# Mutating a minibinder against 6-carboxy-5,6,7,8-tetrahydropterin synthase

The target is bacterial 6-carboxy-5,6,7,8-tetrahydropterin synthase.

Target sequence: MHTVHLSKSYGFEAAHCLPKAPDGHKCRNLHGHSFKFDVEVRGQVPDETAWFMDYKDISKVVKPLVEELDHTYLNDIPGLEDGTSEVLARWLWKRLENNIQGLHRVTVYETDTSRCDYFGEED

Starting binder: GKIKVYIYIIRKDGKVFIVLIYIDKNGNVNVVEMETRRKDPSKLVNLLKKLIKRFGMEFVKVEDIDLN

The two are predicted to dock like this:
Amino acid sequence: MHTVHLSKSYGFEAAHCLPKAPDGHKCRNLHGHSFKFDVEVRGQVPDETAWFMDYKDISKVVKPLVEELDHTYLNDIPGLEDGTSEVLARWLWKRLENNIQGLHRVTVYETDTSRCDYFGEED
Amino acid sequence: GKIKVYIYIIRKDGKVFIVLIYIDKNGNVNVVEMETRRKDPSKLVNLLKKLIKRFGMEFVKVEDIDLN
Repeated sequence: MHTVHLSKSYGFEAAHCLPKAPDGHKCRNLHGHSFKFDVEVRGQVPDETAWFMDYKDISKVVKPLVEELDHTYLNDIPGLEDGTSEVLARWLWKRLENNIQGLHRVTVYETDTSRCDYFGEED
Repeated sequence: GKIKVYIYIIRKDGKVFIVLIYIDKNGNVNVVEMETRRKDPSKLVNLLKKLIKRFGMEFVKVEDIDLN
């Protein structure tokens, strides 16, 4: 048996703002994104079956969350008032962690070249 | 006066984009583009109209543009 990471990508459209951004920063203004995020799980592949998890089982848990986020103003959603990708990653993790076997990482893409990875670590 | 906001629904190659255009209080042109995964964008457009008013801005129009 060997260890693998499986990942599936999701997207939604929403409006938001960053109320704690510095004065004059354009992110304090109303704007919107096509948000993208990855849900990654880690597990072992038994030699007998040669597979770990059906991607559809990840989607069964994640898709209702996408429906909660899609076509909304994120800052009105409890826990997302600050509107940042860092807060969104943690919010997604909290909603997923008890419903997905082997949850390893949630990644939220700020741009095509920048992302926020959250591994469930709290201080 | 209030900041005037224009909304465009742009349909191209089976994709739908929502575009907001406005000039902010500092004189900067803002163009916000969102690709929607839904064929009917009316829920998102209605949300944006409400938010425009909530932010003290004026919704001017929505225009549906098919580029196919």

All structures and changes in binding here are predictions, not measurements.

## 1. Leu51→Val/Arg54→Met

On the binder's helix, Leu51 rests against target Leu30 and Tyr73, while Arg54 touches Tyr73 and forms a salt bridge with Asp76. What happens with valine and methionine instead?

Computed binding goes down, so the starting design remains the current lead. The mutant cannot be placed reliably on the target, leaving no contacts to explain why.

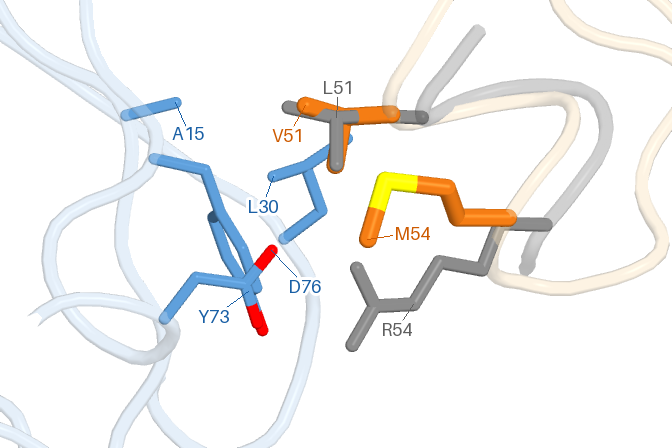
Leu51→Val/Arg54→Met near target Leu30, Tyr73 and Asp76, with old side chains gray, new ones orange and target residues blue. The close-ups each come from a single predicted structure, whose polar contacts are dashed; the text follows the consensus of the predictions, so the two can differ.

## 2. Tyr22→Leu/Arg54→Val

Binder Tyr22, on the second strand, hydrogen-bonds to the backbone of target Leu30. How much do this bond and Arg54's salt bridge matter?

Predicted affinity hardly moves. Leu22 meets target Asn29, and Val54 makes no lasting contact. Both polar links seem dispensable, though new contacts elsewhere may compensate.

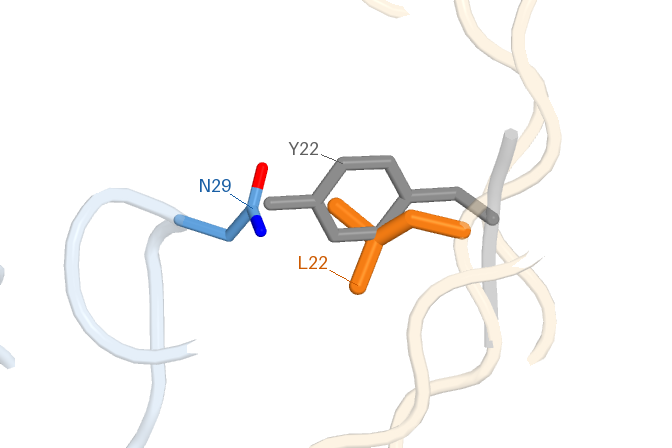
Tyr22→Leu beside target Asn29, with the old binder overlaid on the new pose.

## 3. Val32→Gln

Val32, on the binder's third strand, lies against target His31. What does a longer, polar side chain do here?

The modelled interaction gets much stronger, and this mutant becomes the current lead. Gln32 keeps the His31 contact and reaches target Lys26, hydrogen-bonding to its backbone. The amide probably anchors the strand in a way valine cannot.

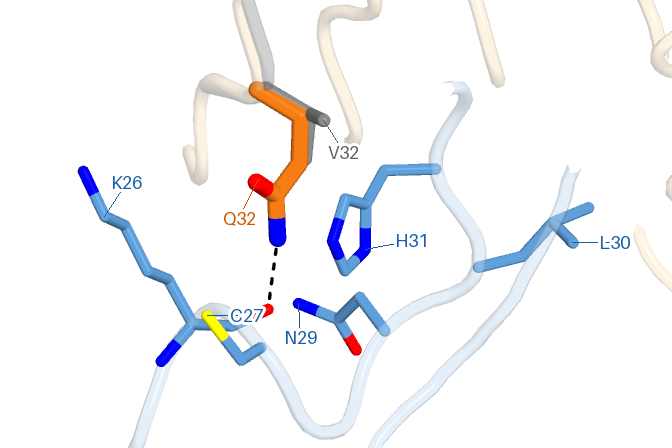
Val32→Gln near target Lys26 and His31, with the old binder overlaid on the new pose.

## 4. Arg38→Tyr/Leu44→Met

Arg38, in a binder loop, forms salt bridges with target Glu13 and Asp70 and touches His71. Leu44, on the helix, touches target Ala14. How do tyrosine and methionine compare?

The mutant is a better predicted binder, and both mutations carry forward. Tyr38 lies against Glu13 and His71, while Met44 spans target Glu13, Ala14, Ala15 and His71. Broader packing may outweigh the lost salt bridges, but neither mutation can be credited alone.

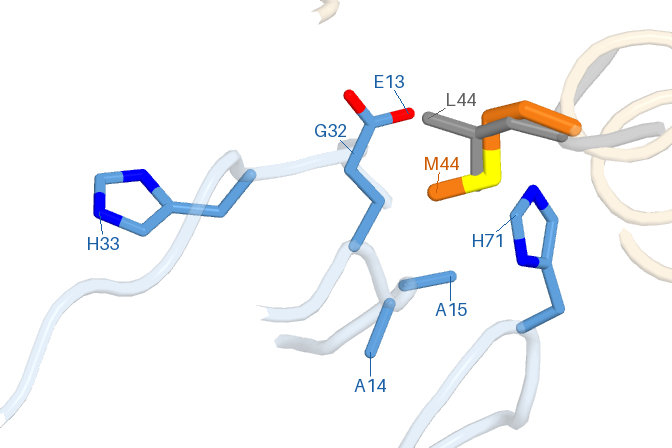
Leu44→Met among target Glu13, Ala14, Ala15 and His71.

## 5. Tyr38→Gln/Phe55→Met

Binder Tyr38 contacts target Glu13 and His71, and Phe55, on the helix, covers target Leu30 and Tyr73. What if both rings go?

Computed binding stays about level, and the current lead stands. Gln38 only grazes its neighbours, while Met55 keeps both contacts, suggesting that a long nonpolar chain can replace that ring.

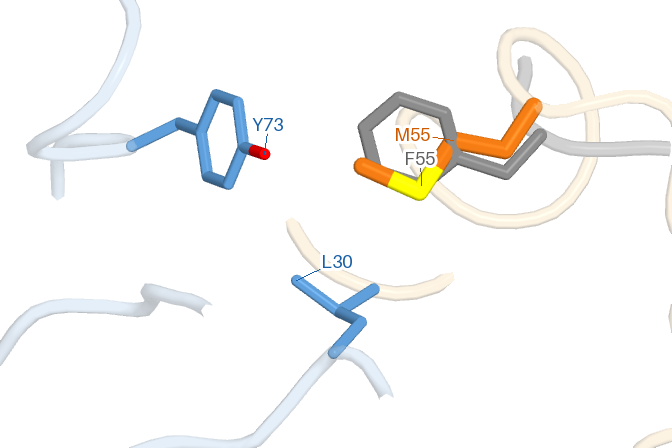
Phe55→Met beside target Leu30 and Tyr73.

## 6. Tyr22→Phe/Tyr38→Glu

Binder Tyr22 bonds to target Leu30's backbone, and Tyr38 sits against target Glu13 and His71. What follows if one loses its hydroxyl and the other turns acidic?

Little change in affinity is expected. Phe22 brushes target Asn29 and Leu30. Glu38 hydrogen-bonds to His71, perhaps offsetting repulsion from nearby Glu13.

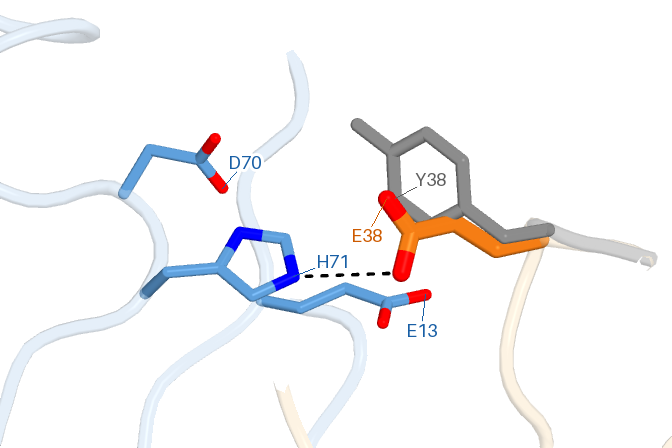
Tyr38→Glu near target Glu13, Asp70 and His71.

## 7. Tyr22→Phe/Leu48→Phe

Leu48, on the binder's helix, only skims target Ala15, Leu30, His31 and Gly32. What if it grows to phenylalanine while Tyr22 again gives up its bond to Leu30?

Computed binding goes up, and both mutations join the current lead. Phe48 presses against all four residues, and Phe22 against Leu30. Since the previous mutant had Phe22 without a gain, filling space at 48 is the likelier cause, though it is not tested alone.

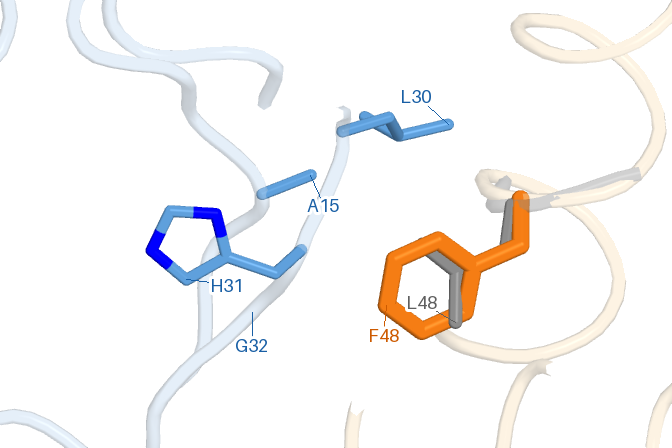
Leu48→Phe among target Ala15, Leu30, His31 and Gly32.

## 8. Lys43→Gly

Lys43, on the binder's helix, leans on target His71. What does removing its side chain do?

The mutant is about as likely to bind, by the model. Gly43 scarcely reaches His71, so the lysine contact probably contributes little.

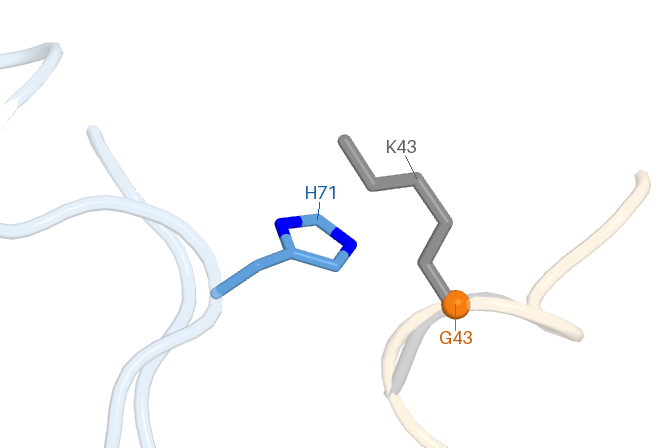
Lys43→Gly beside target His71.

## 9. Leu47→Tyr/Arg54→Tyr

Along the same helix, Leu47 touches target His71 and Thr72, and Arg54 pairs with target Asp76. How do two tyrosines fare?

The modelled interaction gets far weaker. Tyr47 adds target Tyr73, but the salt bridge goes, and binder Phe22, Tyr38 and Phe48 each lose a contact. Because mutant 2 tolerates losing Arg54, crowding at 47 is the likelier culprit.

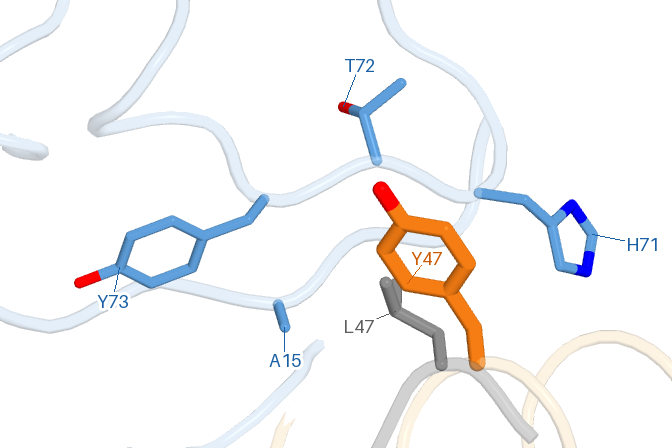
Leu47→Tyr near target His71, Thr72 and Tyr73.

## 10. Arg37→Phe/Phe55→Val

Arg37, in the binder's loop, touches target Gly11 and Ser34 and hydrogen-bonds to Glu13 and the Phe35 backbone. Binder Phe55 rests on target Tyr73. What comes of adding one ring and removing another?

The pair is expected to reduce affinity. Phe37 touches more residues and keeps its backbone bond to Glu13, but loses the bond to Phe35, while Val55 finds no stable partner. Either loss could be responsible.

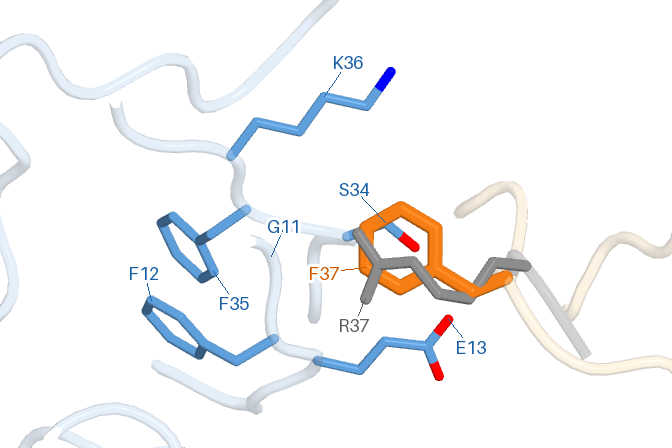
Arg37→Phe near target Gly11, Glu13, Ser34 and Phe35.

## 11. Glu33→Tyr

Glu33, on the binder's third strand, has only glancing contact with target Gly32. Does a large aromatic change anything?

Predicted binding is essentially unchanged. Tyr33 makes the same faint contact, probably because this side chain lies outside the interface.

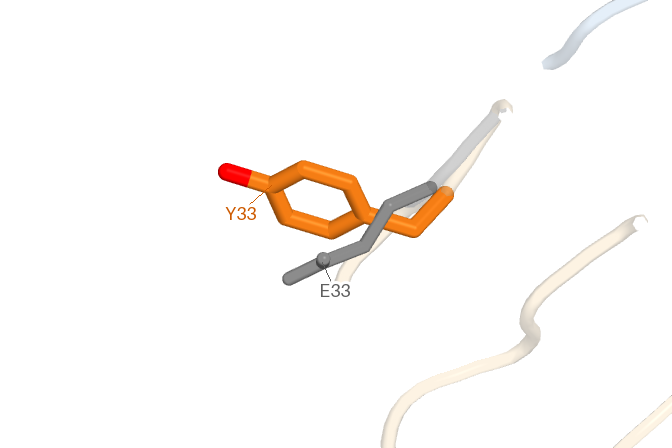
Glu33→Tyr, with no target residue close enough to draw.

## 12. Met34→Thr/Lys43→Gln

Binder Met34 stretches from that strand across target Glu13, Gly32 and His33, while Lys43 touches target His71. How do neutral polar replacements behave?

They give a poorer predicted binder. Thr34 hydrogen-bonds to the Gly32 backbone and Gln43 to His71, but Thr34 misses Glu13, and binder Phe48 loses Gly32. Since position 43 tolerates even glycine, the shorter reach at 34 is the likely cost.

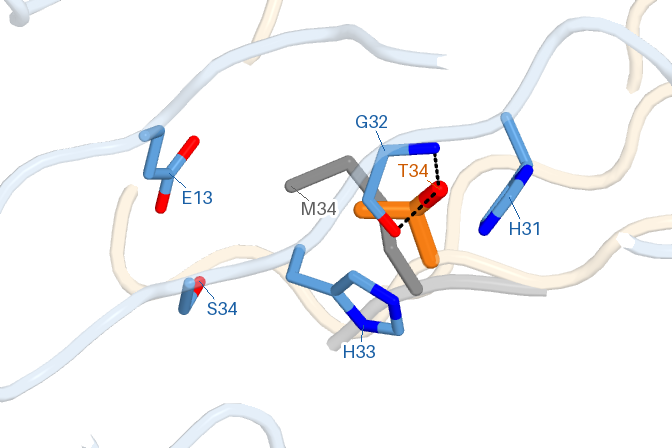
Met34→Thr near target Glu13, Gly32 and His33.

## 13. Arg37→Tyr/Ile52→Lys

Binder Arg37 engages target Gly11, Glu13, Ser34 and Phe35, whereas Ile52, on the helix, just grazes target Leu30. What do tyrosine and lysine bring?

Computed binding drops sharply. The binder shifts: Tyr37 keeps only Ser34, Lys52 has no lasting contact, and binder Glu35 loses its backbone bond to Ser34. Losing arginine may unseat the loop, though Lys52 could also contribute.

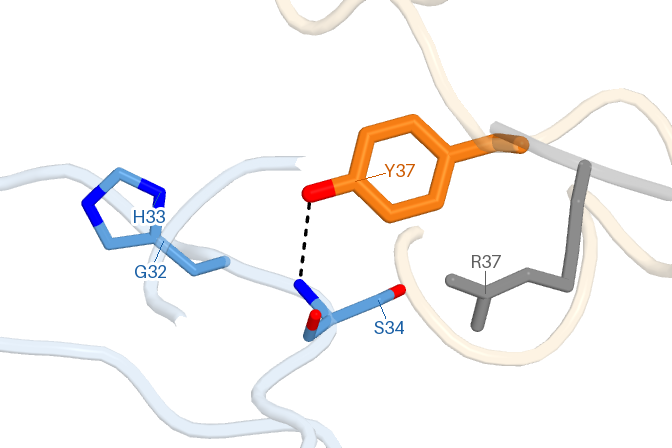
Arg37→Tyr near target Gly32, His33 and Ser34, with the old binder overlaid on the new pose.

## 14. Met34→His

What if histidine takes over binder Met34's place against target Glu13, Gly32 and His33?

The modelled interaction holds about steady. His34 keeps all three contacts and hydrogen-bonds to Glu13, supporting the idea that reach matters here. Binder Arg37 loses its bond to target Phe35, so that bond alone may not be decisive.

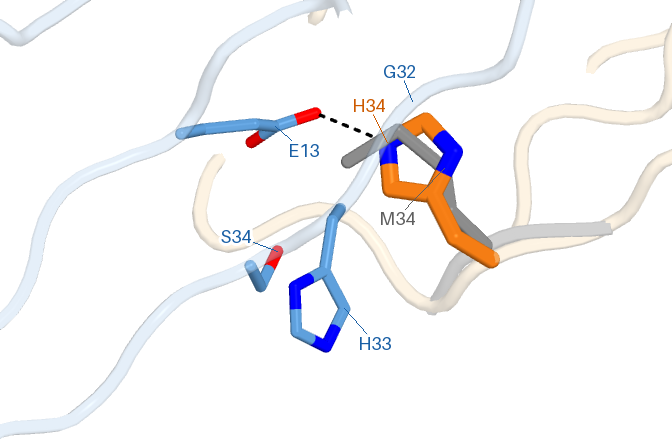
Met34→His near target Glu13, Gly32 and His33.

## 15. Lys43→Leu/Leu51→Met

Binder Lys43 contacts target His71, and Leu51 contacts target Leu30 and Tyr73. Where do leucine and methionine leave the design?

Expected affinity is much the same. Both replacements keep those contacts, so methionine apparently covers this hydrophobic patch as leucine does.

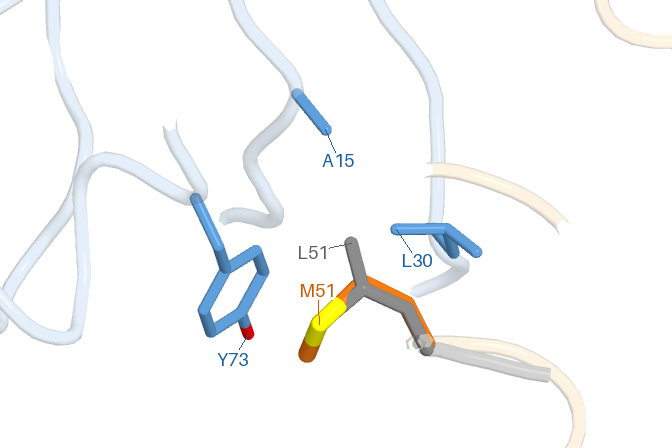
Leu51→Met near target Ala15, Leu30 and Tyr73.

## 16. Tyr38→Leu/Phe48→Val

Binder Tyr38 meets target Glu13 and His71, and Phe48 nestles among target Ala15, Leu30, His31 and Gly32. What happens when both shrink?

By the model, this mutant is far less likely to bind. Leu38 keeps only Glu13, Val48 merely brushes Leu30, and binder Glu35 and Thr36 lose hydrogen bonds. Position 38 tolerates other replacements, so a gap at 48 is the likelier cause.

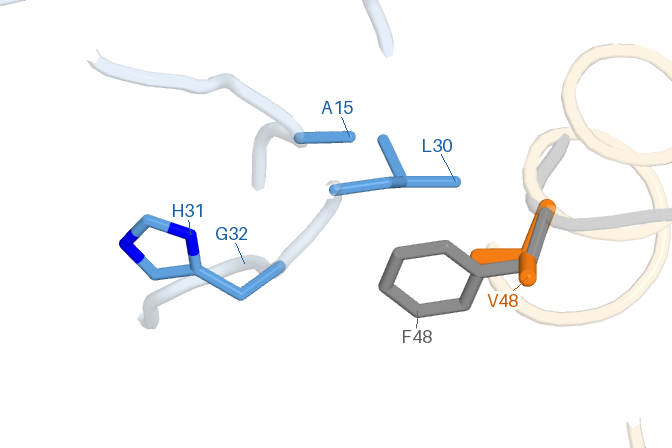
Phe48→Val among target Ala15, Leu30, His31 and Gly32.

## What the predictions favor

Mutant 7 is the best of the series and a far better predicted binder than the start, with a confidently modelled interface. It carries Tyr22→Phe/Val32→Gln/Arg38→Tyr/Leu44→Met/Leu48→Phe.

Final binder: GKIKVYIYIIRKDGKVFIVLIFIDKNGNVNVQEMETRYKDPSKMVNLFKKLIKRFGMEFVKVEDIDLN

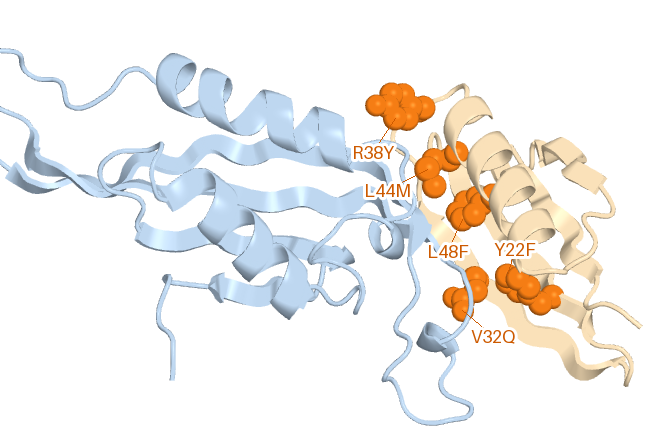
The final complex, with the target pale blue, the binder pale orange and side chains that differ from the start as orange spheres.

The predictions favor glutamine at binder position 32, bonding to target Lys26's backbone, which is the only gain traced to a single mutation. Paired mutations point to phenylalanine at 48 against target Ala15 and Leu30 through Gly32, methionine at 44 between target Glu13 and His71, and arginine at 37 beside target Ser34. Position 34 appears to need the reach of methionine or histidine, and positions 51 and 55 suit sizeable nonpolar side chains near target Tyr73.

Binder positions 22, 33, 38 and 43 look more permissive, and salt bridges seem less important than close fit. The changes to avoid, each seen only in a double mutant, are valine at 48, 51 or 55, threonine at 34, tyrosine at 47 and an aromatic ring at 37.